Shaping a nanobody against a DUF1203 domain

The binder covers a patch of helix and the neighbouring strands on a DUF1203 domain-containing protein from Pseudomonadota. It is a nanobody, numbered sequentially along its chain, as is the target. All structures and outcomes here are computed, and none comes from a laboratory measurement.

Target: MDVINLLPEALRIRLISLRAFDASGEMIDADLAEGEALAPLIERFLANPDVAYLHAHYAKYGCYAARIERA

Starting binder: QVQLVESGGGLVQAGDSLRLSCAASGRTSSIAVIAWFRQAPGKEREFVAAIDLKKGILYYADSVRGRFTISKDNAKNTVNLRMNSLKSEDTAIYYCAAAESFKVYRIGDPDFYDYWGQGTQVTVSS

In silico complex, binder last:
Amino acid sequence: MDVINLLPEALRIRLISLRAFDASGEMIDADLAEGEALAPLIERFLANPDVAYLHAHYAKYGCYAARIERA
Amino acid sequence: QVQLVESGGGLVQAGDSLRLSCAASGRTSSIAVIAWFRQAPGKEREFVAAIDLKKGILYYADSVRGRFTISKDNAKNTVNLRMNSLKSEDTAIYYCAAAESFKVYRIGDPDFYDYWGQGTQVTVSS
């Protein structure tokens, strides 16, 4: 079940789903964050050397999806 | 103050590659993030890619991931966008933007950025 879809719209537009993947494309971890909590979550996932990239998704219509990598 | 100047735009065929550069000058040590945005005719400016200059983290819009690469050239003090496998949908004016603070949840919001370049046109013909 996608718990994000059960939240009030104002809260849903602030939540970001973050998924962490290894180099083979296997998902290692996943979590939700909003606002100022997003940066530390990204950093924590990227601190795991098995993580090659992240996918971030906003919950609302018209949201943007992003790929996040170490430089 | 900070000045940004884009270069490298042009007319290319679908499938071709281009490399855009954003040259930053002035008080560049205060810049936390540099991003590329693009604006197609009749559309709003949309996020393309960004680099967190302090943490070395790269961000890509879903529409360009796997095809575009953002990087920093420290020797030239430029931020580059290498665009491969170009499609007609990539036709737009590409803008370099910079902000003195970094809030990752605002990275795709044009109103977040303090400085903007003049833009460089990329046209991809079929």

At the outset, binder CDR2 and nearby framework residues pair backbone to backbone with the target's stretch from Ala65 to Ala71, while CDR3 lies against target residues Gly35 to Ile42. Each mutant alters the template, the best binder so far.

Is p.Leu58Thr + p.Tyr59Phe + p.Tyr105Leu a gain or a loss for binding?

Prediction: Seemingly a large loss. In CDR2, Leu58 packs against target Arg70 and Ala71, and Tyr59 against target Ile68; in CDR3, Tyr105 hydrogen-bonds to target Glu36. The mutant cannot be placed reliably, and no single mutation can be blamed.

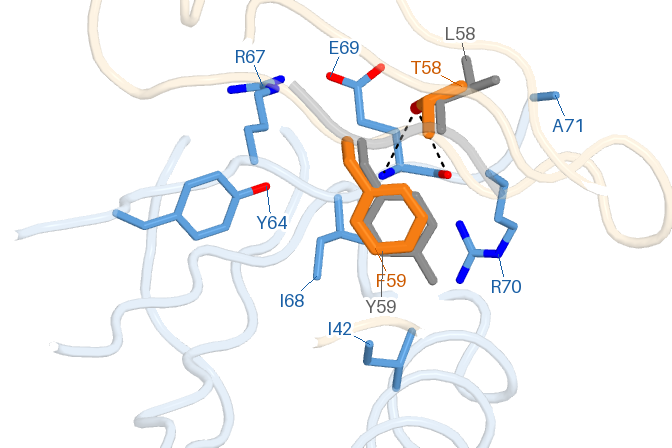
Binder p.Leu58Thr + p.Tyr59Phe near target Ile68, Arg70 and Ala71, with old side chains gray, new ones orange and target residues blue. Here and below, any dashes link polar atoms that lie close in one sampled model; some don't hold up in repeat predictions, and the text doesn't count them.

How does p.Leu58Phe alter the interaction?

Prediction: It is greatly diminished. Binder Leu58 shares a backbone hydrogen bond with target Glu69, and with phenylalanine there the binding mode becomes uncertain. A rigid ring may fit this strand edge poorly, despite being hydrophobic.

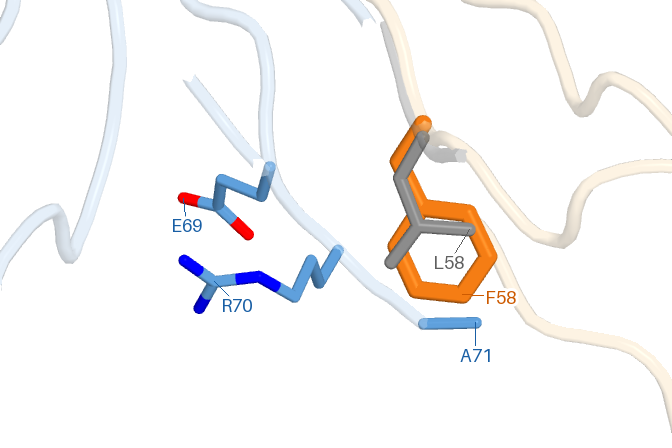
Binder p.Leu58Phe beside target Glu69, Arg70 and Ala71.

Does p.Lys55Gln lose affinity for the target?

Prediction: Yes, affinity is lost. Lys55 in CDR2 forms a salt bridge with Glu43 on the target helix. Glutamine only grazes that residue, probably because it has no positive charge to attract it.

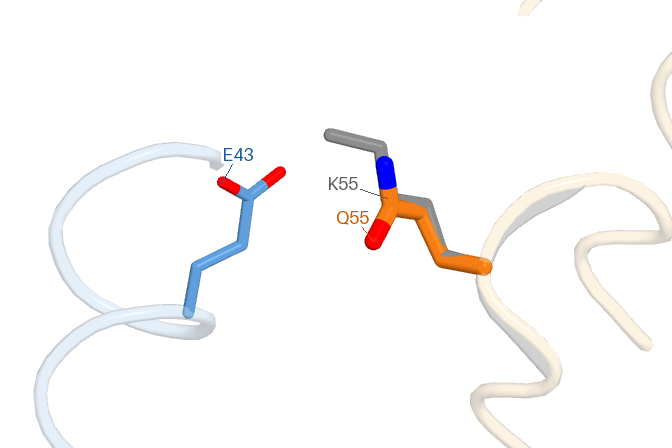
Binder p.Lys55Gln near target Glu43.

Does p.Ile57Phe + p.Val104Thr + p.Tyr105Thr help or hurt binding?

Prediction: It appears to hurt badly. Ile57 in CDR2 rests on target Leu46, and Val104 in CDR3 on target Leu38, Ala39 and Ile42. No dependable complex emerges. Extra bulk at 57, a hydroxyl in a hydrophobic patch at 104 and the lost ring at 105 could each contribute.

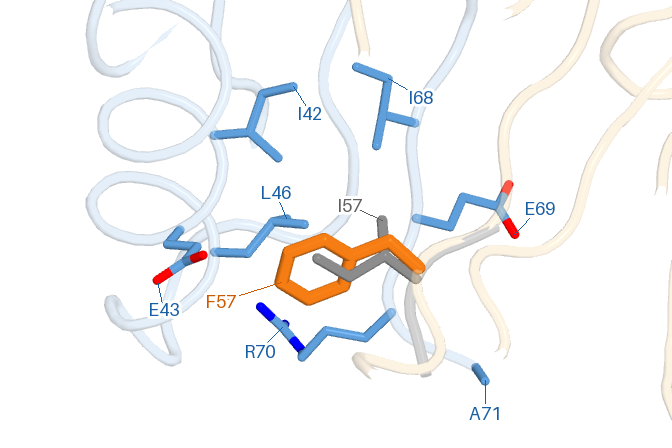
Binder p.Ile57Phe near target Ile42, Glu43 and Leu46.

What does p.Val104Pro do to the interaction?

Prediction: It enhances it, and this mutant becomes the template. Proline keeps valine's packing against target Leu38, Ala39 and Ile42, and its backbone gains a hydrogen bond to target Tyr58. Binder Tyr59 now reaches target Ile42 too. The ring may steady CDR3 while preserving a nonpolar surface.

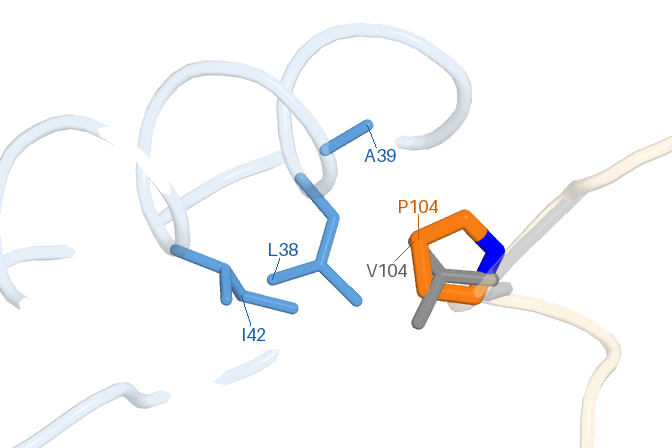
Binder p.Val104Pro with target Leu38, Ala39 and Ile42.

Does p.Tyr59His cost affinity?

Prediction: Yes, a great deal. Binder Tyr59 lies against target Ile42 and Ile68, linking helix and strand. Histidine leaves the pose unresolved, perhaps because a smaller, more polar ring covers these isoleucines poorly.

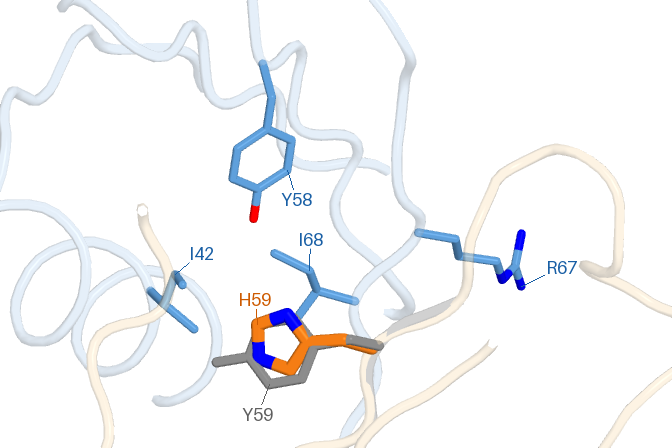
Binder p.Tyr59His near target Ile42 and Ile68.

Would p.Ile57Arg be a gain or a loss?

Prediction: Seemingly a heavy loss. In this template, binder Ile57 packs against target Ile42 and Leu46. Arginine keeps Leu46 and forms a salt bridge with target Glu43, but gives up Ile42 and brings its charge close to target Arg70. Repulsion and lost packing likely outweigh the new bridge.

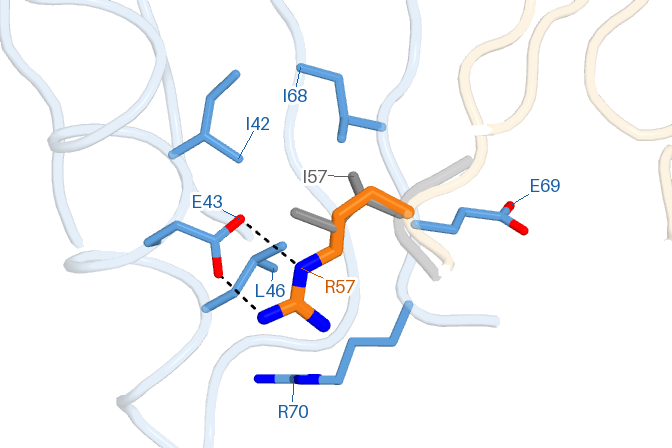
Binder p.Ile57Arg among target Ile42, Glu43, Leu46 and Arg70.

How does p.Ser101Lys + p.Tyr105Ala + p.Arg106Ala affect the interaction?

Prediction: It leaves it about the same, so the template stays. CDR3 positions 101 and 106 make no lasting target contact before or after. Binder Ala105 still meets target Gly35 but loses tyrosine's packing and hydrogen bond with target Glu36, suggesting that those contacts are dispensable.

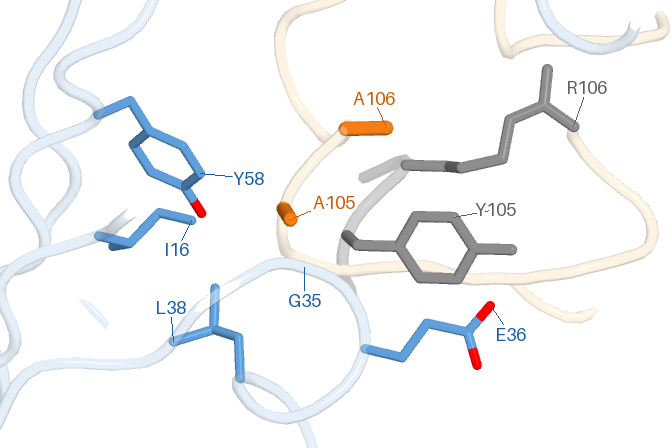
Binder p.Tyr105Ala + p.Arg106Ala near target Gly35 and Glu36.

Does p.Lys55Leu give up affinity?

Prediction: Yes, sharply. Leucine can offer target Glu43 neither a charge nor a hydrogen bond, and the mutant has no trustworthy pose. Hydrophobic packing seems a poor substitute for the salt bridge.

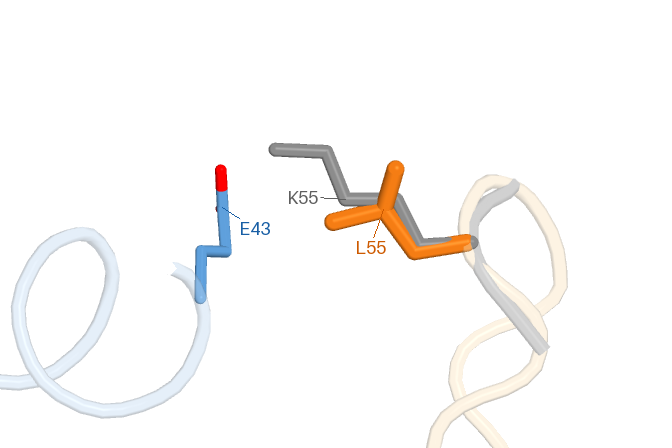
Binder p.Lys55Leu, laid onto the earlier design's pose, beside target Glu43.

Is binding better or worse with p.Lys55His?

Prediction: Seemingly worse. Histidine hardly reaches target Glu43. It is shorter than lysine and mostly uncharged at neutral pH, which again points to the salt bridge as this position's contribution.

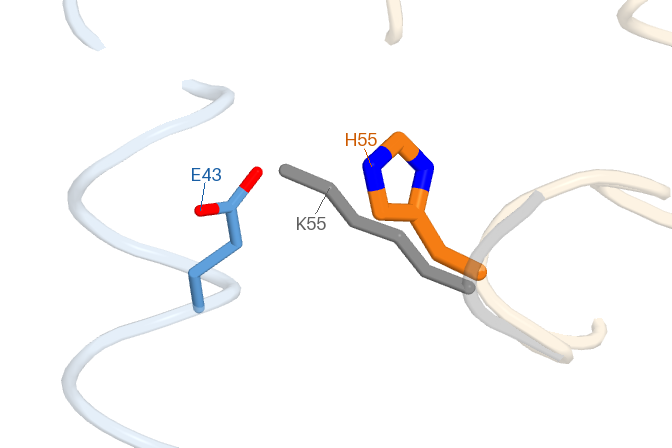
Binder p.Lys55His near target Glu43.

How does p.Lys55Asn + p.Ile57Tyr + p.Tyr59Leu change the interaction?

Prediction: It weakens it severely, leaving no credible pose. The mutations remove the charge facing target Glu43 and reshape both CDR2 side chains that cover target Ile42. Their separate effects cannot be untangled.

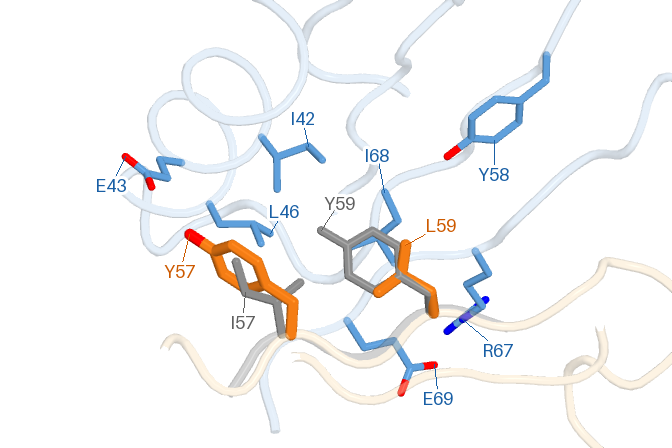
Binder p.Ile57Tyr + p.Tyr59Leu near target Ile42, Leu46 and Ile68.

Does p.Ile107Trp lose affinity?

Prediction: Yes, it does. Ile107 in CDR3 only brushes target Tyr58, whereas tryptophan packs against target Ala56, Tyr64 and Ala66. The added contacts do not explain the decline, though so large a ring might strain the loop.

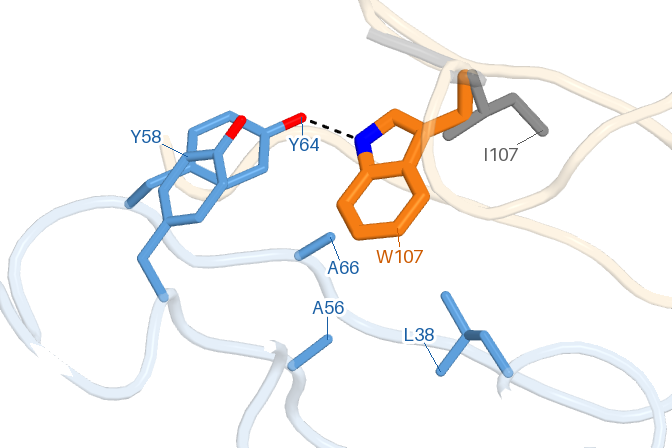
Binder p.Ile107Trp with target Ala56, Tyr58, Tyr64 and Ala66.

Is p.Leu58His a gain or a loss?

Prediction: Seemingly a large loss. As with phenylalanine, leucine's fit against target Arg70 and Ala71 gives way to an uncertain pose. Both a polar and a nonpolar ring fare badly here, suggesting that shape matters.

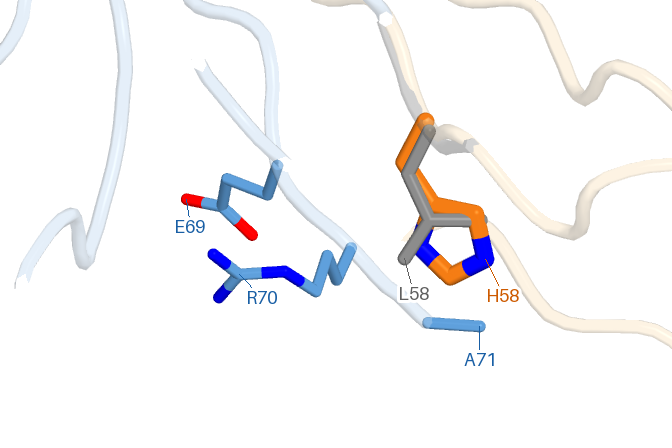
Binder p.Leu58His beside target Glu69, Arg70 and Ala71.

How does p.Gly108Phe alter the interaction?

Prediction: It enhances it, giving a new template. Gly108 in CDR3 scarcely meets target Tyr64, while phenylalanine packs against target Tyr58, Tyr61, Tyr64 and Ala66. The ring appears to fill an aromatic hollow that glycine leaves empty.

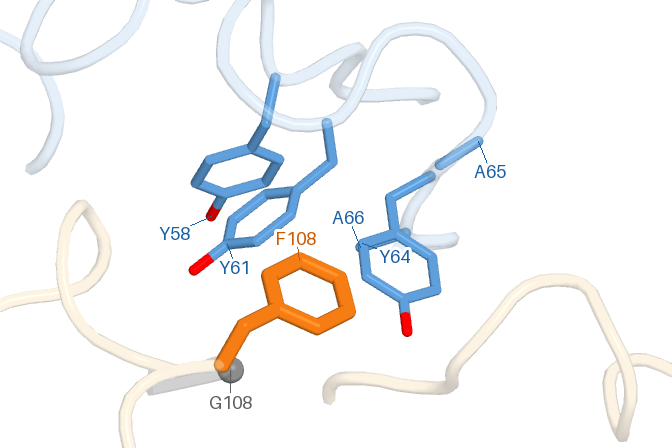
Binder p.Gly108Phe among target Tyr58, Tyr61, Tyr64 and Ala66.

Does p.Phe108His sacrifice affinity?

Prediction: Yes, affinity falls. Histidine keeps target Tyr58 and Tyr61, and both packs against target Ala65 and hydrogen-bonds to its backbone, but it loses target Tyr64 and Ala66. Nonpolar coverage seems worth more here than the added bond.

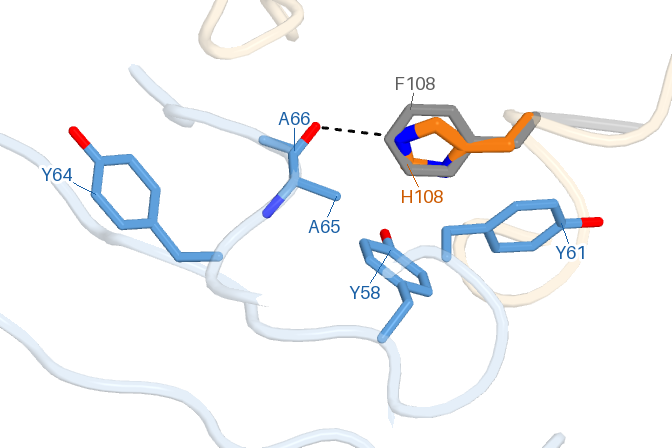
Binder p.Phe108His among target Tyr58, Tyr61, Tyr64, Ala65 and Ala66.

Does binding gain or lose with p.Ala32Ser + p.Tyr105Ala + p.Ile107Leu?

Prediction: Seemingly it gains, and all three mutations enter the template. Position 32 in CDR1 has no steady target contact either way, and binder Ala105 again keeps only target Gly35. Binder Leu107 settles against target Tyr58, which isoleucine only skims. That closer fit is a plausible cause, but no mutant isolates it.

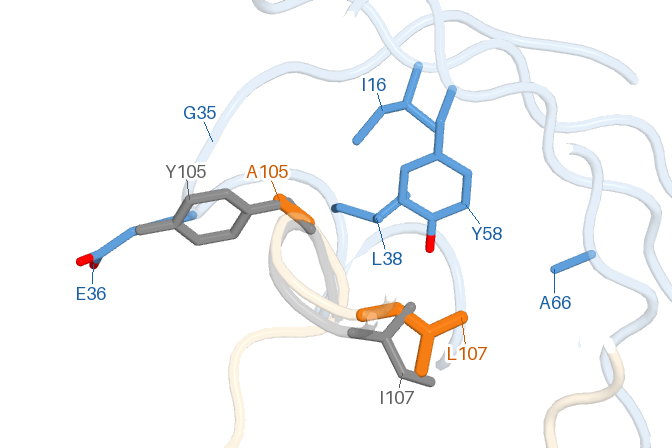
Binder p.Tyr105Ala + p.Ile107Leu near target Gly35, Glu36 and Tyr58.

What does p.Gly56Asp + p.Lys103Asp + p.Asp109Glu do to the interaction?

Prediction: It leaves it essentially unaltered, and the template is kept. In CDR2, Asp56 retains glycine's backbone hydrogen bond with target Ala71. In CDR3, position 103 trades a glancing contact with target Glu36 for one with Gly35. Binder Glu109 forms a salt bridge with target Lys60 and hydrogen-bonds to target Tyr61, which aspartate hardly reaches. The contacts do not explain why no net gain follows.

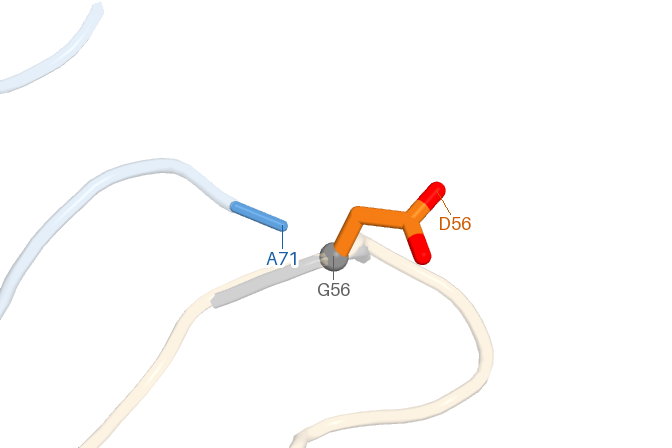
Binder p.Gly56Asp beside target Ala71.

The best design overall carries p.Ala32Ser + p.Val104Pro + p.Tyr105Ala + p.Ile107Leu + p.Gly108Phe. Its interface is modelled with confidence, and it is predicted to bind far better than the starting nanobody.

Final binder: QVQLVESGGGLVQAGDSLRLSCAASGRTSSISVIAWFRQAPGKEREFVAAIDLKKGILYYADSVRGRFTISKDNAKNTVNLRMNSLKSEDTAIYYCAAAESFKPARLFDPDFYDYWGQGTQVTVSS

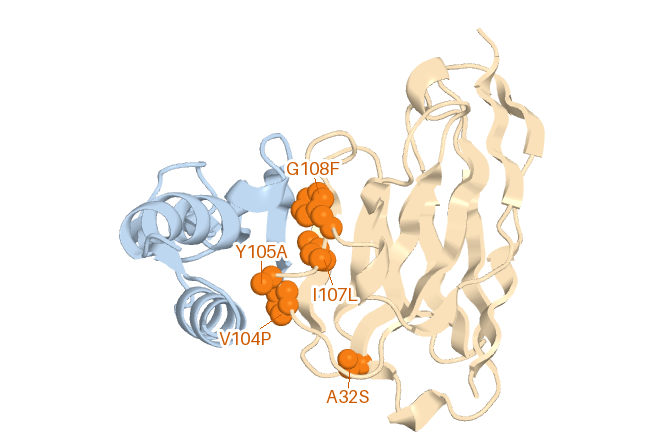
The whole final complex, with the target pale blue, the binder pale orange and side chains that differ from the start as orange spheres.

What does this target want from a binder? The predictions favor keeping the backbone pairing of binder residues 56, 58, 60 and 62 with target Ala71, Glu69, Arg67 and Ala65, alongside binder Arg65's hydrogen bond to target His55. In CDR2 they favor a long, positive lysine at 55 for target Glu43, branched hydrophobic side chains at 57 and 58, and tyrosine at 59 over target Ile42 and Ile68. In CDR3 they favor proline at 104 against the target helix and phenylalanine at 108 among the target's tyrosines, with leucine fitting at 107 and alanine sufficient at 105.

They disfavor uncharged residues at binder position 55, arginine at 57, rings at 58, histidine at 59 or 108, and tryptophan at 107. An extra salt bridge or hydrogen bond does not appear to repay the loss of well-fitted hydrophobic packing.